Researcher: The target is a RidA/YER057c/UK114 family protein from Pseudomonadota: MKHIDNNGRRSRAVVANGAVYLGGQVANDWDGDITAQTRETLARIDAVLKEAGSSRNKLVQATIWLKTMDDYDAMNAVWDAWIDKERAPARMCGVTEMADERIRIEIIGIATC

The starting binder is a nanobody: QVQLQESGGGLVQPGGSLRLSCAASGFTLDNSLMSWVRQAPGEGREWVSDIIWGSGITFYADSVKGRFTIARDNVKNTLYLLMDSLKSDDTAVYYCARLEFSLEDPPRGIRHWGQGTQVTVSS

This is the structural model for those sequences.
């Protein structure tokens, strides 16, 4: 079992049994709008997956939490530009309160490696 | 020390082309979202384009789609913006920006900015 960026409270990702389990990923700049925050979140996922020996094309499940469903279409525009449509993961999108009121999106996922 | 150095700006007529470069030194860009952002006189900063360095996935503002191309050179550690079909509305200082993914929890990122390069499109 491999822990990526373990800070004592959580790991950014855990690699076990041929799978990568992503912790919740958020943007670094919370003052951005939903499209900026989505681009940053997806870029962060790319970086973590690469460190885990995986890639976005091996993503099998994604859970997308939004602050509001008003952001749904704008988020999807960014997601659709990022994802390989022939290998789209199983996906859920819902609404939740985040750790900070400025966070508009958080994504968790599972990939093979 | 992280440094970003833009170059390639200048004066061009409408319909012309320019290629901007942003050389990065003192670090690798593997864990970066790289951006071009522009600021016209008397206006706020306007996002132009991003590239996810590791995957090469690109994004463009609607105002530049089809005219501008963002690209990277991993060997030279250099970001490019190829600008075609330039219009007077493209006149601005163009900045290269880097967002490095923080190990902190929750993440708090500060963009590192270059000094900017002036692009002027005038008849």
């Amino acid at each position: 079992m491999k822990h990526i960026d373990n800070n004592g409270r959580r790991s950014r990702a855990v690699v076990a049994n041929g799978a990568v389990y992503l912790g919740g990923q958020v943007a670094n700049d919370w003052d951005g709008d939903i499209t900026a925050q989505t681009r940053e979140t997806l870029a962060r996922i790319d970086a973590v997956l690469k460190e885990a020996g995986s890639s976005r094309n091996k993503l099998v499940q994604a859970t997308i939490w939004l602050k509001t469903m008003d952001d749904y279409d704008a988020m999807n525009a960014v997601w659709d530009a990022w994802i390989d449509k022939e290998r789209a993961p199983a996906r859920m999108c819902g609404v939740t309160e985040m750790a900070d009121e400025r966070i508009r999106i958080e994504i968790i996922g599972i990939a093979t490696c | 020390q992280v440094q970003l150095q833009e170059s390639g700006g200048g004066l061009v007529q409408p319909g012309g082309s320019l290629r901007l470069s942003c050389a990065a030194s003192g670090f690798t860009l593997d864990n970066s979202l790289m951006s071009w952002v522009r600021q016209a006189p008397g206006e706020g900063r306007e996002w132009v384009s991003d590239i996810i360095w590791g995957s090469g996935i690109t994004f463009y503002a609607d105002s530049v789609k089809g005219r501008f191309t963002i690209a990277r050179d991993n060997v030279k550690n250099t970001l490019y913006l190829l600008m075609d079909s330039l219009k007077s509305d493209d006149t601005a200082v163009y900045y290269c920006a880097r967002l490095e993914f923080s190990l902190e929890d929750p993440p708090r990122g500060i963009r590192h900015w270059g000094q900017g390069t002036q692009v002027t499109v005038s008849s």

Modeller: All the structures and outcomes here are computed predictions about the interface, not measurements.

Researcher: Numbering each chain sequentially, does F59W in the nanobody's CDR2 make it a weaker binder?

Modeller: No, it is predicted to be far stronger, and becomes the parent for the next design. F59 rests against the target's R39, V78 and A81. Tryptophan keeps R39 and V78, trades A81 for L42 and W82, and hydrogen bonds to the V78 backbone. Its larger ring and NH donor probably outweigh the loss of a hydrogen bond from binder S55 to target D46.

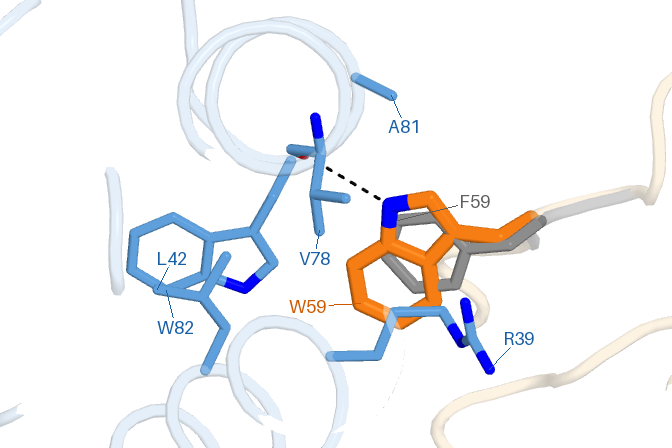
F59W beside target R39, L42, V78, A81 and W82, with the old side chain gray, the new one orange and target residues blue. Each close-up shows one of several predicted models, with close polar atoms joined by dashes; the description keeps to bonds found in a majority of the models.

Researcher: What does R111L in CDR3 do to binding?

Modeller: Decline, and the predicted drop is large. Arginine forms a salt bridge with the target's E40. Leucine, shorter and uncharged, finds no lasting contact to replace it.

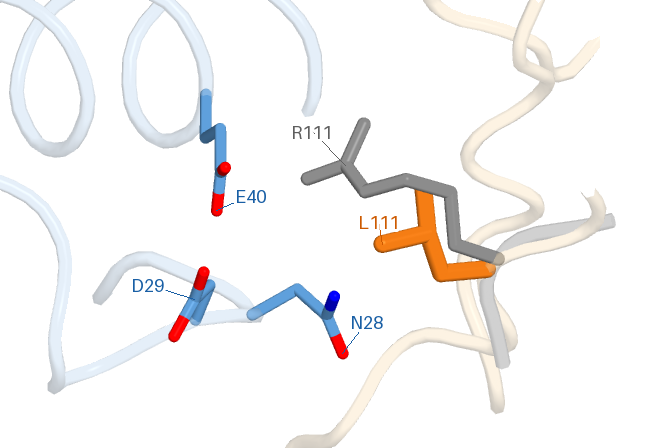
R111L with target N28, D29 and E40.

Researcher: Is D105S in CDR3 an upgrade over the parent?

Modeller: No, it is a predicted sideways move, so D105 stays. Aspartate only grazes the target's N7, R9 and R10, and serine only N7, so little seems at stake in this parent.

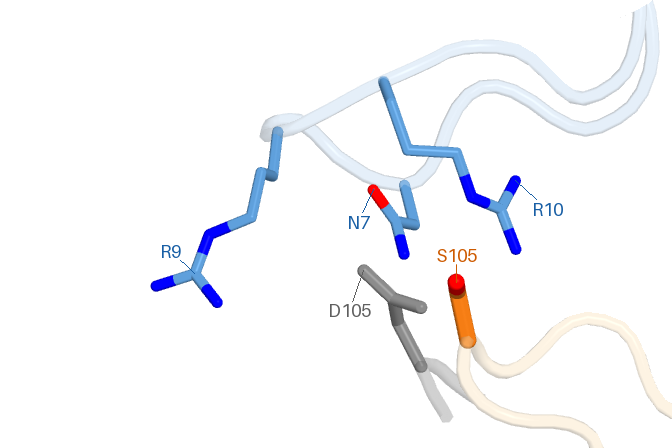
D105S with target N7, R9 and R10.

Researcher: Does P107E, in the same loop, outperform the parent?

Modeller: No, it is predicted to underperform. Proline lies against the target's V26 and R44, whereas glutamate makes a salt bridge with R10. Binder F101 also loses target N28. The new charge pair apparently cannot repay the lost packing, or perhaps proline's stiffening of the loop.

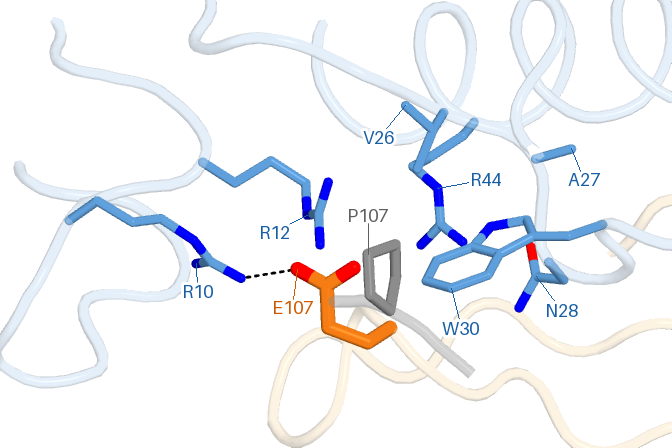
P107E with target R10, V26, N28 and R44.

Researcher: Would F101I in CDR3 weaken binding?

Modeller: It strengthens predicted binding, in fact, and is carried forward. Isoleucine keeps the target's helical A43 and R44 but gives up N28, which now meets binder P107 and hydrogen bonds to the backbone of binder G109. Binder S55 regains target D46, while binder L103 leaves target D5. The smaller side chain may let the loop settle more closely.

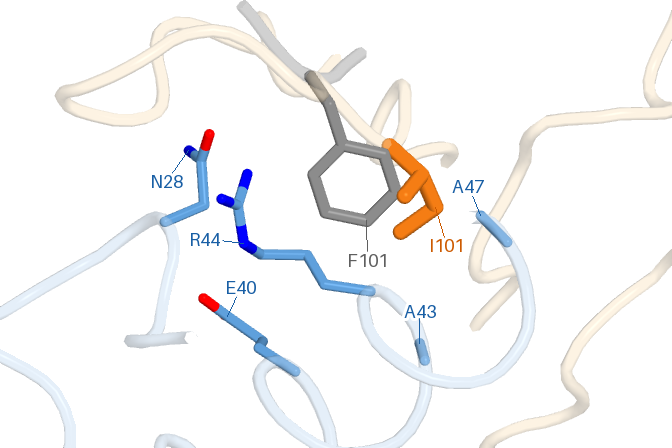
F101I with target N28, A43 and R44.

Researcher: Give me a verdict on the effect of S102Y, next door.

Modeller: Decline, by prediction. Both residues make a backbone hydrogen bond with the target's R44, but with tyrosine, binder D105 loses target R10 and binder G109 loses its bond to target N28. The bulky ring may displace the rest of CDR3.

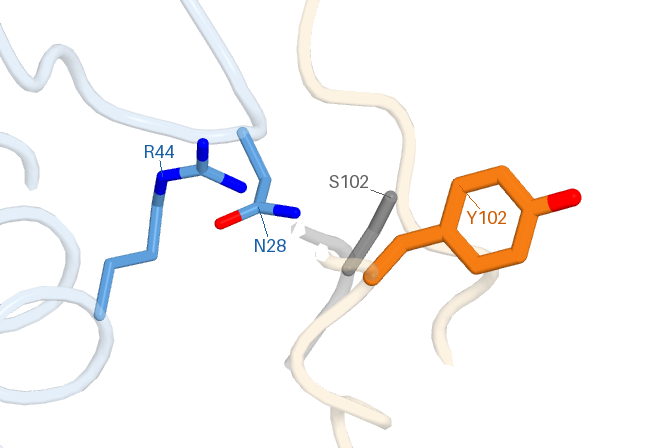
S102Y with target N28 and R44.

Researcher: Is I52A in CDR2 an upgrade?

Modeller: No, it is a steep predicted downgrade. Isoleucine sits against A43 and D46 on a target helix. Alanine probably leaves a gap, though the variant cannot be placed reliably enough to tell.

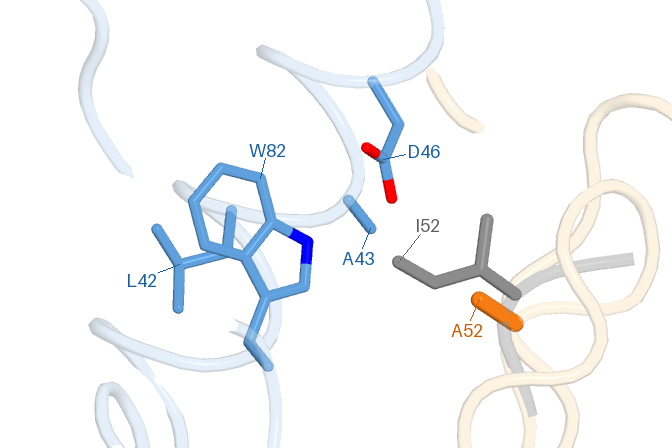
I52A with target L42, A43, D46 and W82.

Researcher: Is it fair to say that L99F in CDR3 beats the parent?

Modeller: No, its modelled binding is far worse. Leucine touches the target's N28 and E40, while phenylalanine keeps only N28. Binder I52, P106 and P107 also lose target D46, W30 and V26, respectively. Despite a new hydrogen bond from binder D105 to target N7, the ring seems to disrupt the wider fit.

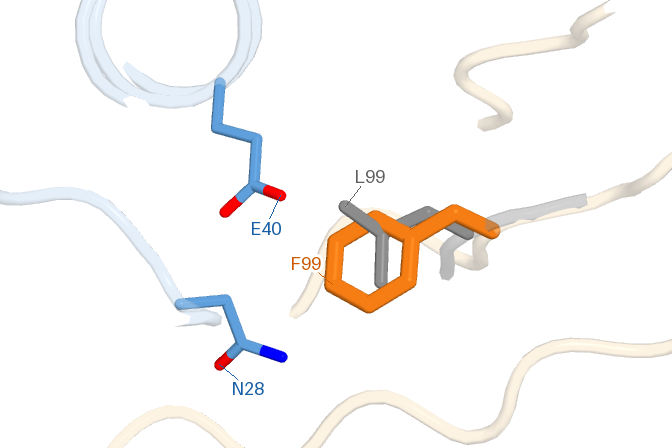
L99F with target N28 and E40.

Researcher: Can you tell me whether D50Y in CDR2 makes a weaker binder?

Modeller: Yes, far weaker in the prediction. Aspartate lies against the target's R39 and forms a salt bridge with it. Tyrosine removes the charge and adds bulk. Either could matter, but the variant's position on the target is too uncertain to assign contacts.

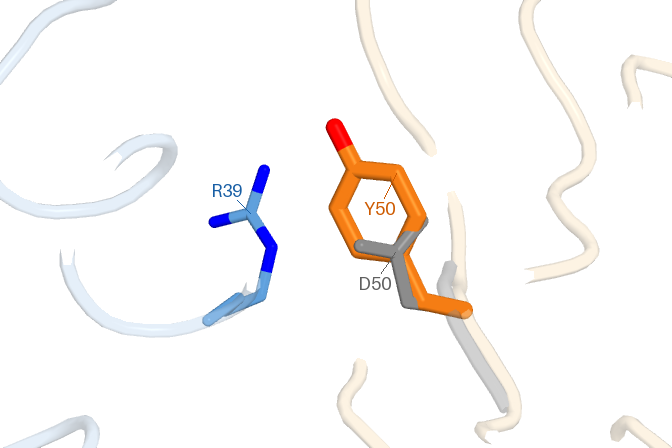
D50Y laid onto the parent's pose, beside target R39.

Researcher: How would you sum up the effect of L103D in CDR3?

Modeller: Essentially none is predicted, and leucine stays. Here leucine touches the target's V48, while aspartate sits against D5, close to a like charge. A new backbone hydrogen bond from binder S102 to target R12 may offset that repulsion.

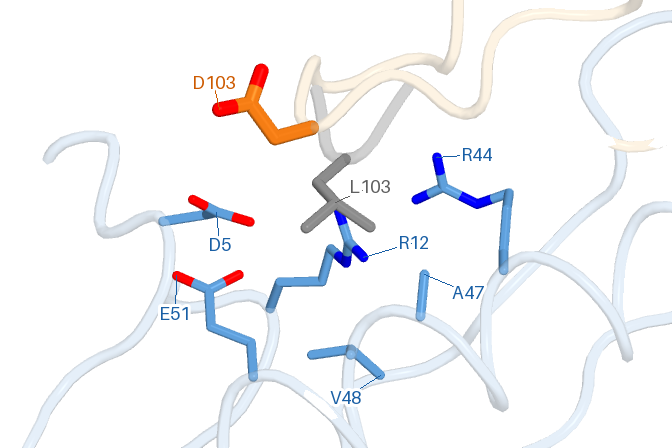
L103D with target D5, R12 and V48.

Researcher: Is W59M a step up from the parent?

Modeller: No, it is a long predicted step down. Tryptophan fits against the target's R39, L42, V78 and W82 and bonds to the V78 backbone. The methionine design has no dependable placement, suggesting that a flexible hydrophobic chain cannot stand in for the broad ring.

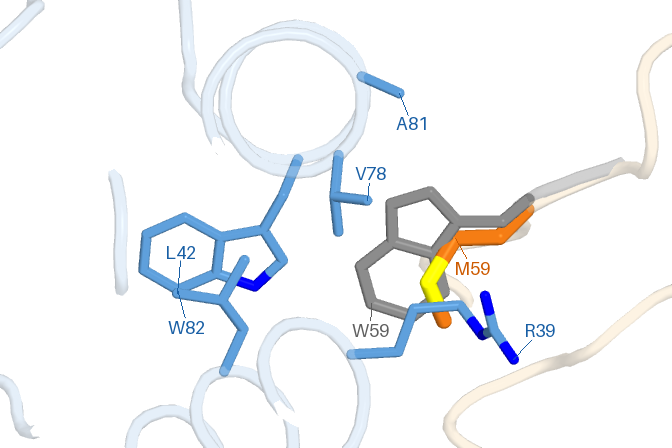
W59M laid onto the parent's pose, beside target R39, L42, V78 and W82.

Researcher: Does going back to phenylalanine, W59F, outperform the parent?

Modeller: No, it is predicted to fall far short. Phenylalanine touches the target's R39, V78, A81 and W82, but misses L42 and has no donor for the V78 backbone. Binder G109 also loses its bond to target N28. Being aromatic is apparently not enough.

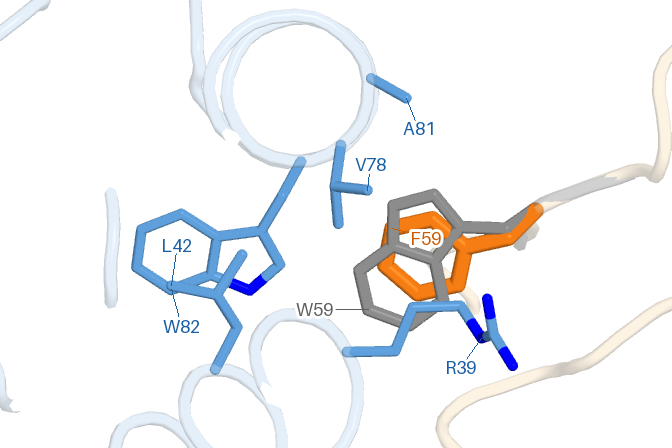
W59F with target R39, L42, V78, A81 and W82.

Researcher: Does I57Q in CDR2 weaken the binder?

Modeller: Yes, predicted binding is weaker. Glutamine keeps isoleucine's contacts with the target's R56 and W82, adding hydrogen bonds to R56 and the A81 backbone. CDR3 gains polar contacts too. However, binder L33, I52 and G109 lose target A43, D46 and N28, respectively, so the new bonds may come at the expense of the surrounding fit.

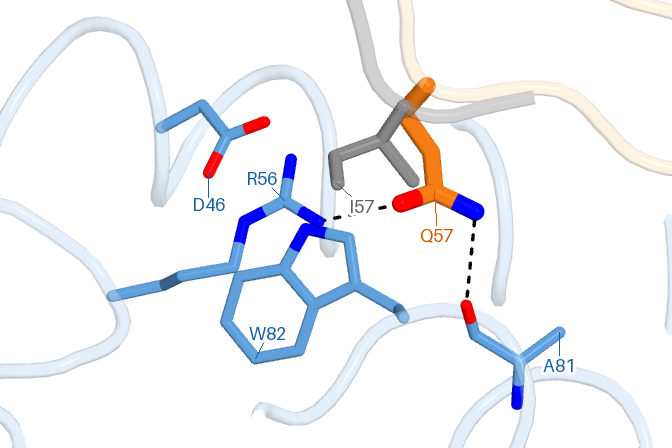
I57Q with target D46, R56, A81 and W82.

Researcher: What is your verdict on S102T?

Modeller: Improvement, as computed, and this becomes the parent. Threonine keeps serine's backbone hydrogen bond with the target's R44, while binder P106 loses target W30. Those contacts do not explain the gain. Threonine's small, branched side chain might help set the loop's shape.

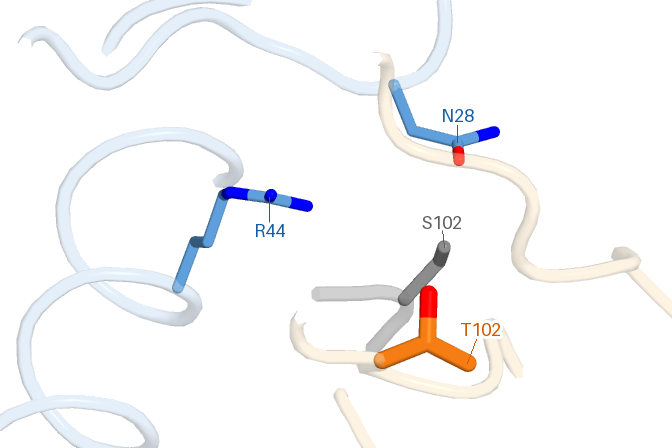
S102T with target N28 and R44.

Researcher: Is L103Y an upgrade on this parent?

Modeller: No, it is a predicted downgrade. Leucine now nestles among the target's D5, A47, V48 and E51. Tyrosine touches D5 and R12, leaving the helix, and binder E104 and G109 lose backbone bonds to target R44 and N28. Added packing by binder I101 and P106 apparently does not compensate.

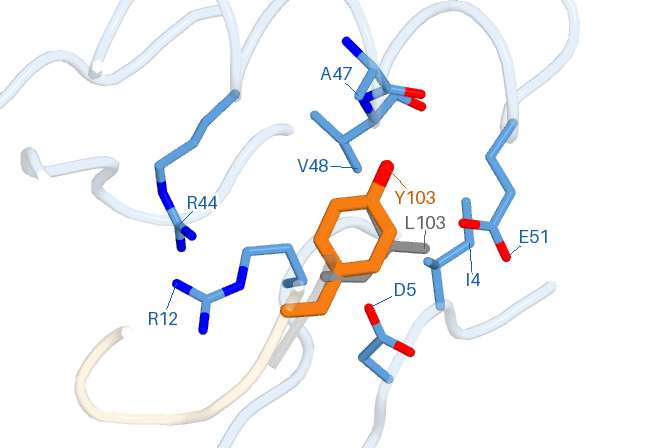
L103Y with target D5, R12, A47, V48 and E51.

Researcher: With T102 in the binder, does W59F outperform the parent?

Modeller: No, it again underperforms by a wide predicted margin. Phenylalanine picks up the target's A81 but loses L42 and the V78 backbone bond. No contacts change elsewhere, which strengthens the case that tryptophan's advantage is local.

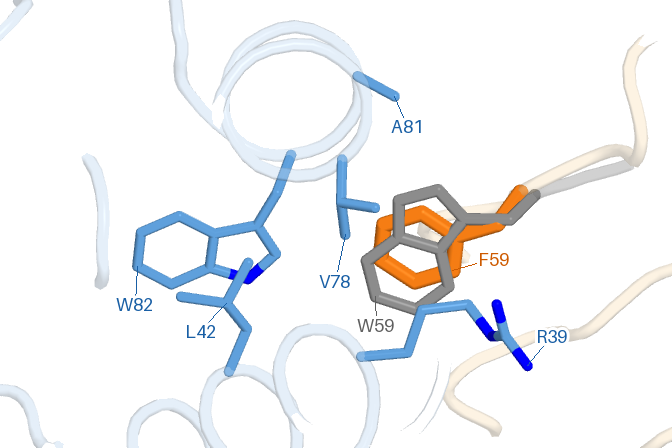
W59F with target R39, L42, V78, A81 and W82.

Researcher: Would E104W in CDR3 give a weaker binder?

Modeller: Yes, it is expected to be weaker. Glutamate makes backbone hydrogen bonds with the target's D5 and R44, whereas tryptophan merely brushes them and R12. Binder T102 also loses its bond to target R44, and binder L99 and P107 lose some packing. A large side chain can evidently upset backbone contacts, perhaps by reshaping the loop.

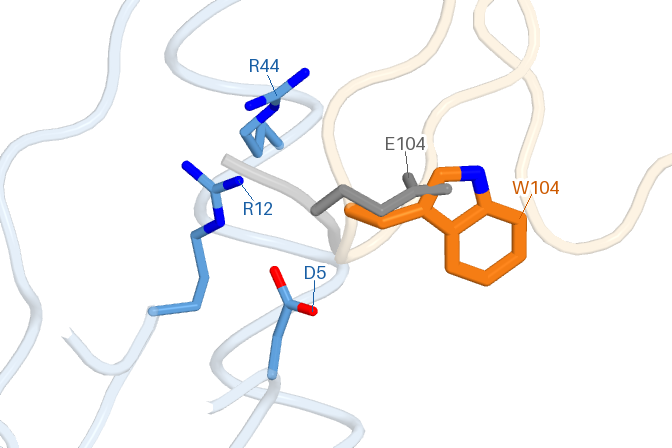
E104W with target D5, R12 and R44.

Researcher: Describe the effect of L103Q.

Modeller: Decline, as modelled. Like tyrosine, glutamine touches the target's D5 and R12 but leaves A47, V48 and E51, and the same backbone bonds from binder E104 and G109 disappear. Despite gains elsewhere in CDR3, leucine seems the better match for this partly nonpolar patch. Aspartate's even result comes from a parent where leucine is less engaged.

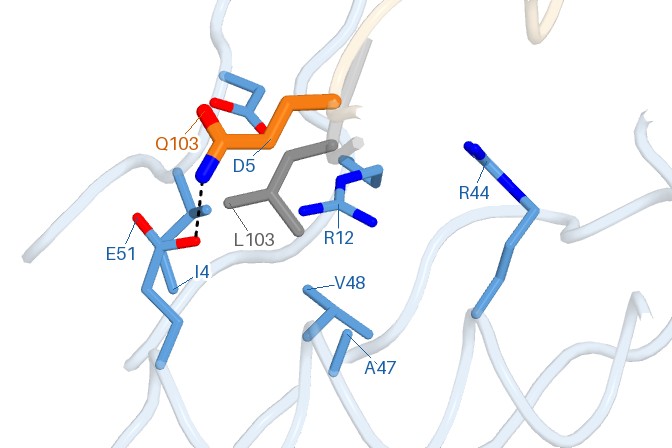
L103Q with target D5, R12, A47, V48 and E51.

Researcher: Is R111Y an upgrade for binding?

Modeller: No, it is a large predicted downgrade. Tyrosine touches the target's E40 and hydrogen bonds to it, but the salt bridge is gone, and binder W59 loses target L42. Taken with R111L, this suggests that the positive charge matters.

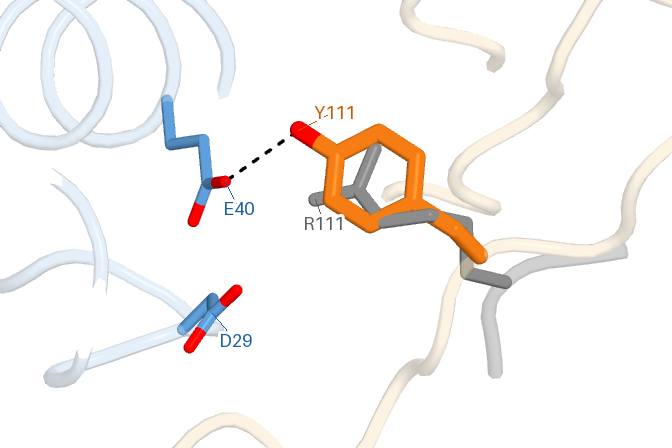
R111Y with target D29 and E40.

Researcher: Which design ranks best overall?

Modeller: F59W/F101I/S102T, which is predicted to bind far better than the start: QVQLQESGGGLVQPGGSLRLSCAASGFTLDNSLMSWVRQAPGEGREWVSDIIWGSGITWYADSVKGRFTIARDNVKNTLYLLMDSLKSDDTAVYYCARLEITLEDPPRGIRHWGQGTQVTVSS

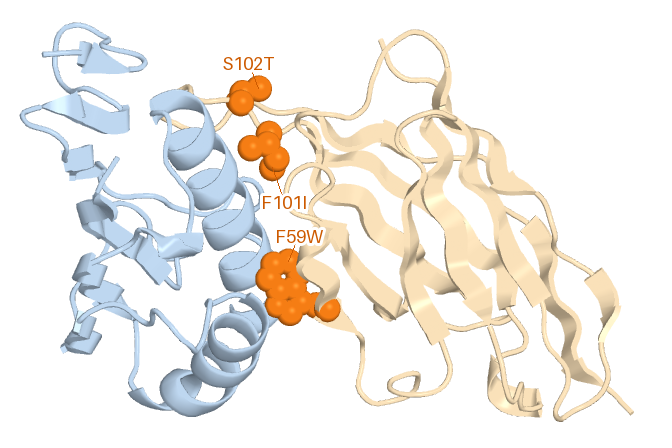
The final complex, with the target pale blue, the binder pale orange and the F59W/F101I/S102T side chains as orange spheres.

Researcher: What does this target want from a binder?

Modeller: The predictions favor close packing against its helices, supported by matching charges. In CDR2, that means tryptophan at 59, reaching target L42 and the V78 backbone, with isoleucines at 52 and 57. They also favor acidic D50 opposite target R39 and basic R111 opposite target E40.

In CDR3, they favor aliphatic side chains at 99 and 101, threonine at 102 and proline at 107. Once T102 is present, leucine is preferred at 103 over tyrosine or glutamine. Backbone bonds from the binder's T102 and E104 to target R44, and from its G109 to target N28, accompany the best fit. Binder position 105 tolerates serine in an early parent, but D105 forms salt bridges with target R10 and R12 in the final design, so that tolerance may not carry over.

The predictions argue against removing the charge at binder position 50 or 111, shrinking 52 or 59, and placing bulky aromatics at 99 or 101 through 104. They also discourage gaining polar contacts at the cost of existing packing, as in I57Q and P107E.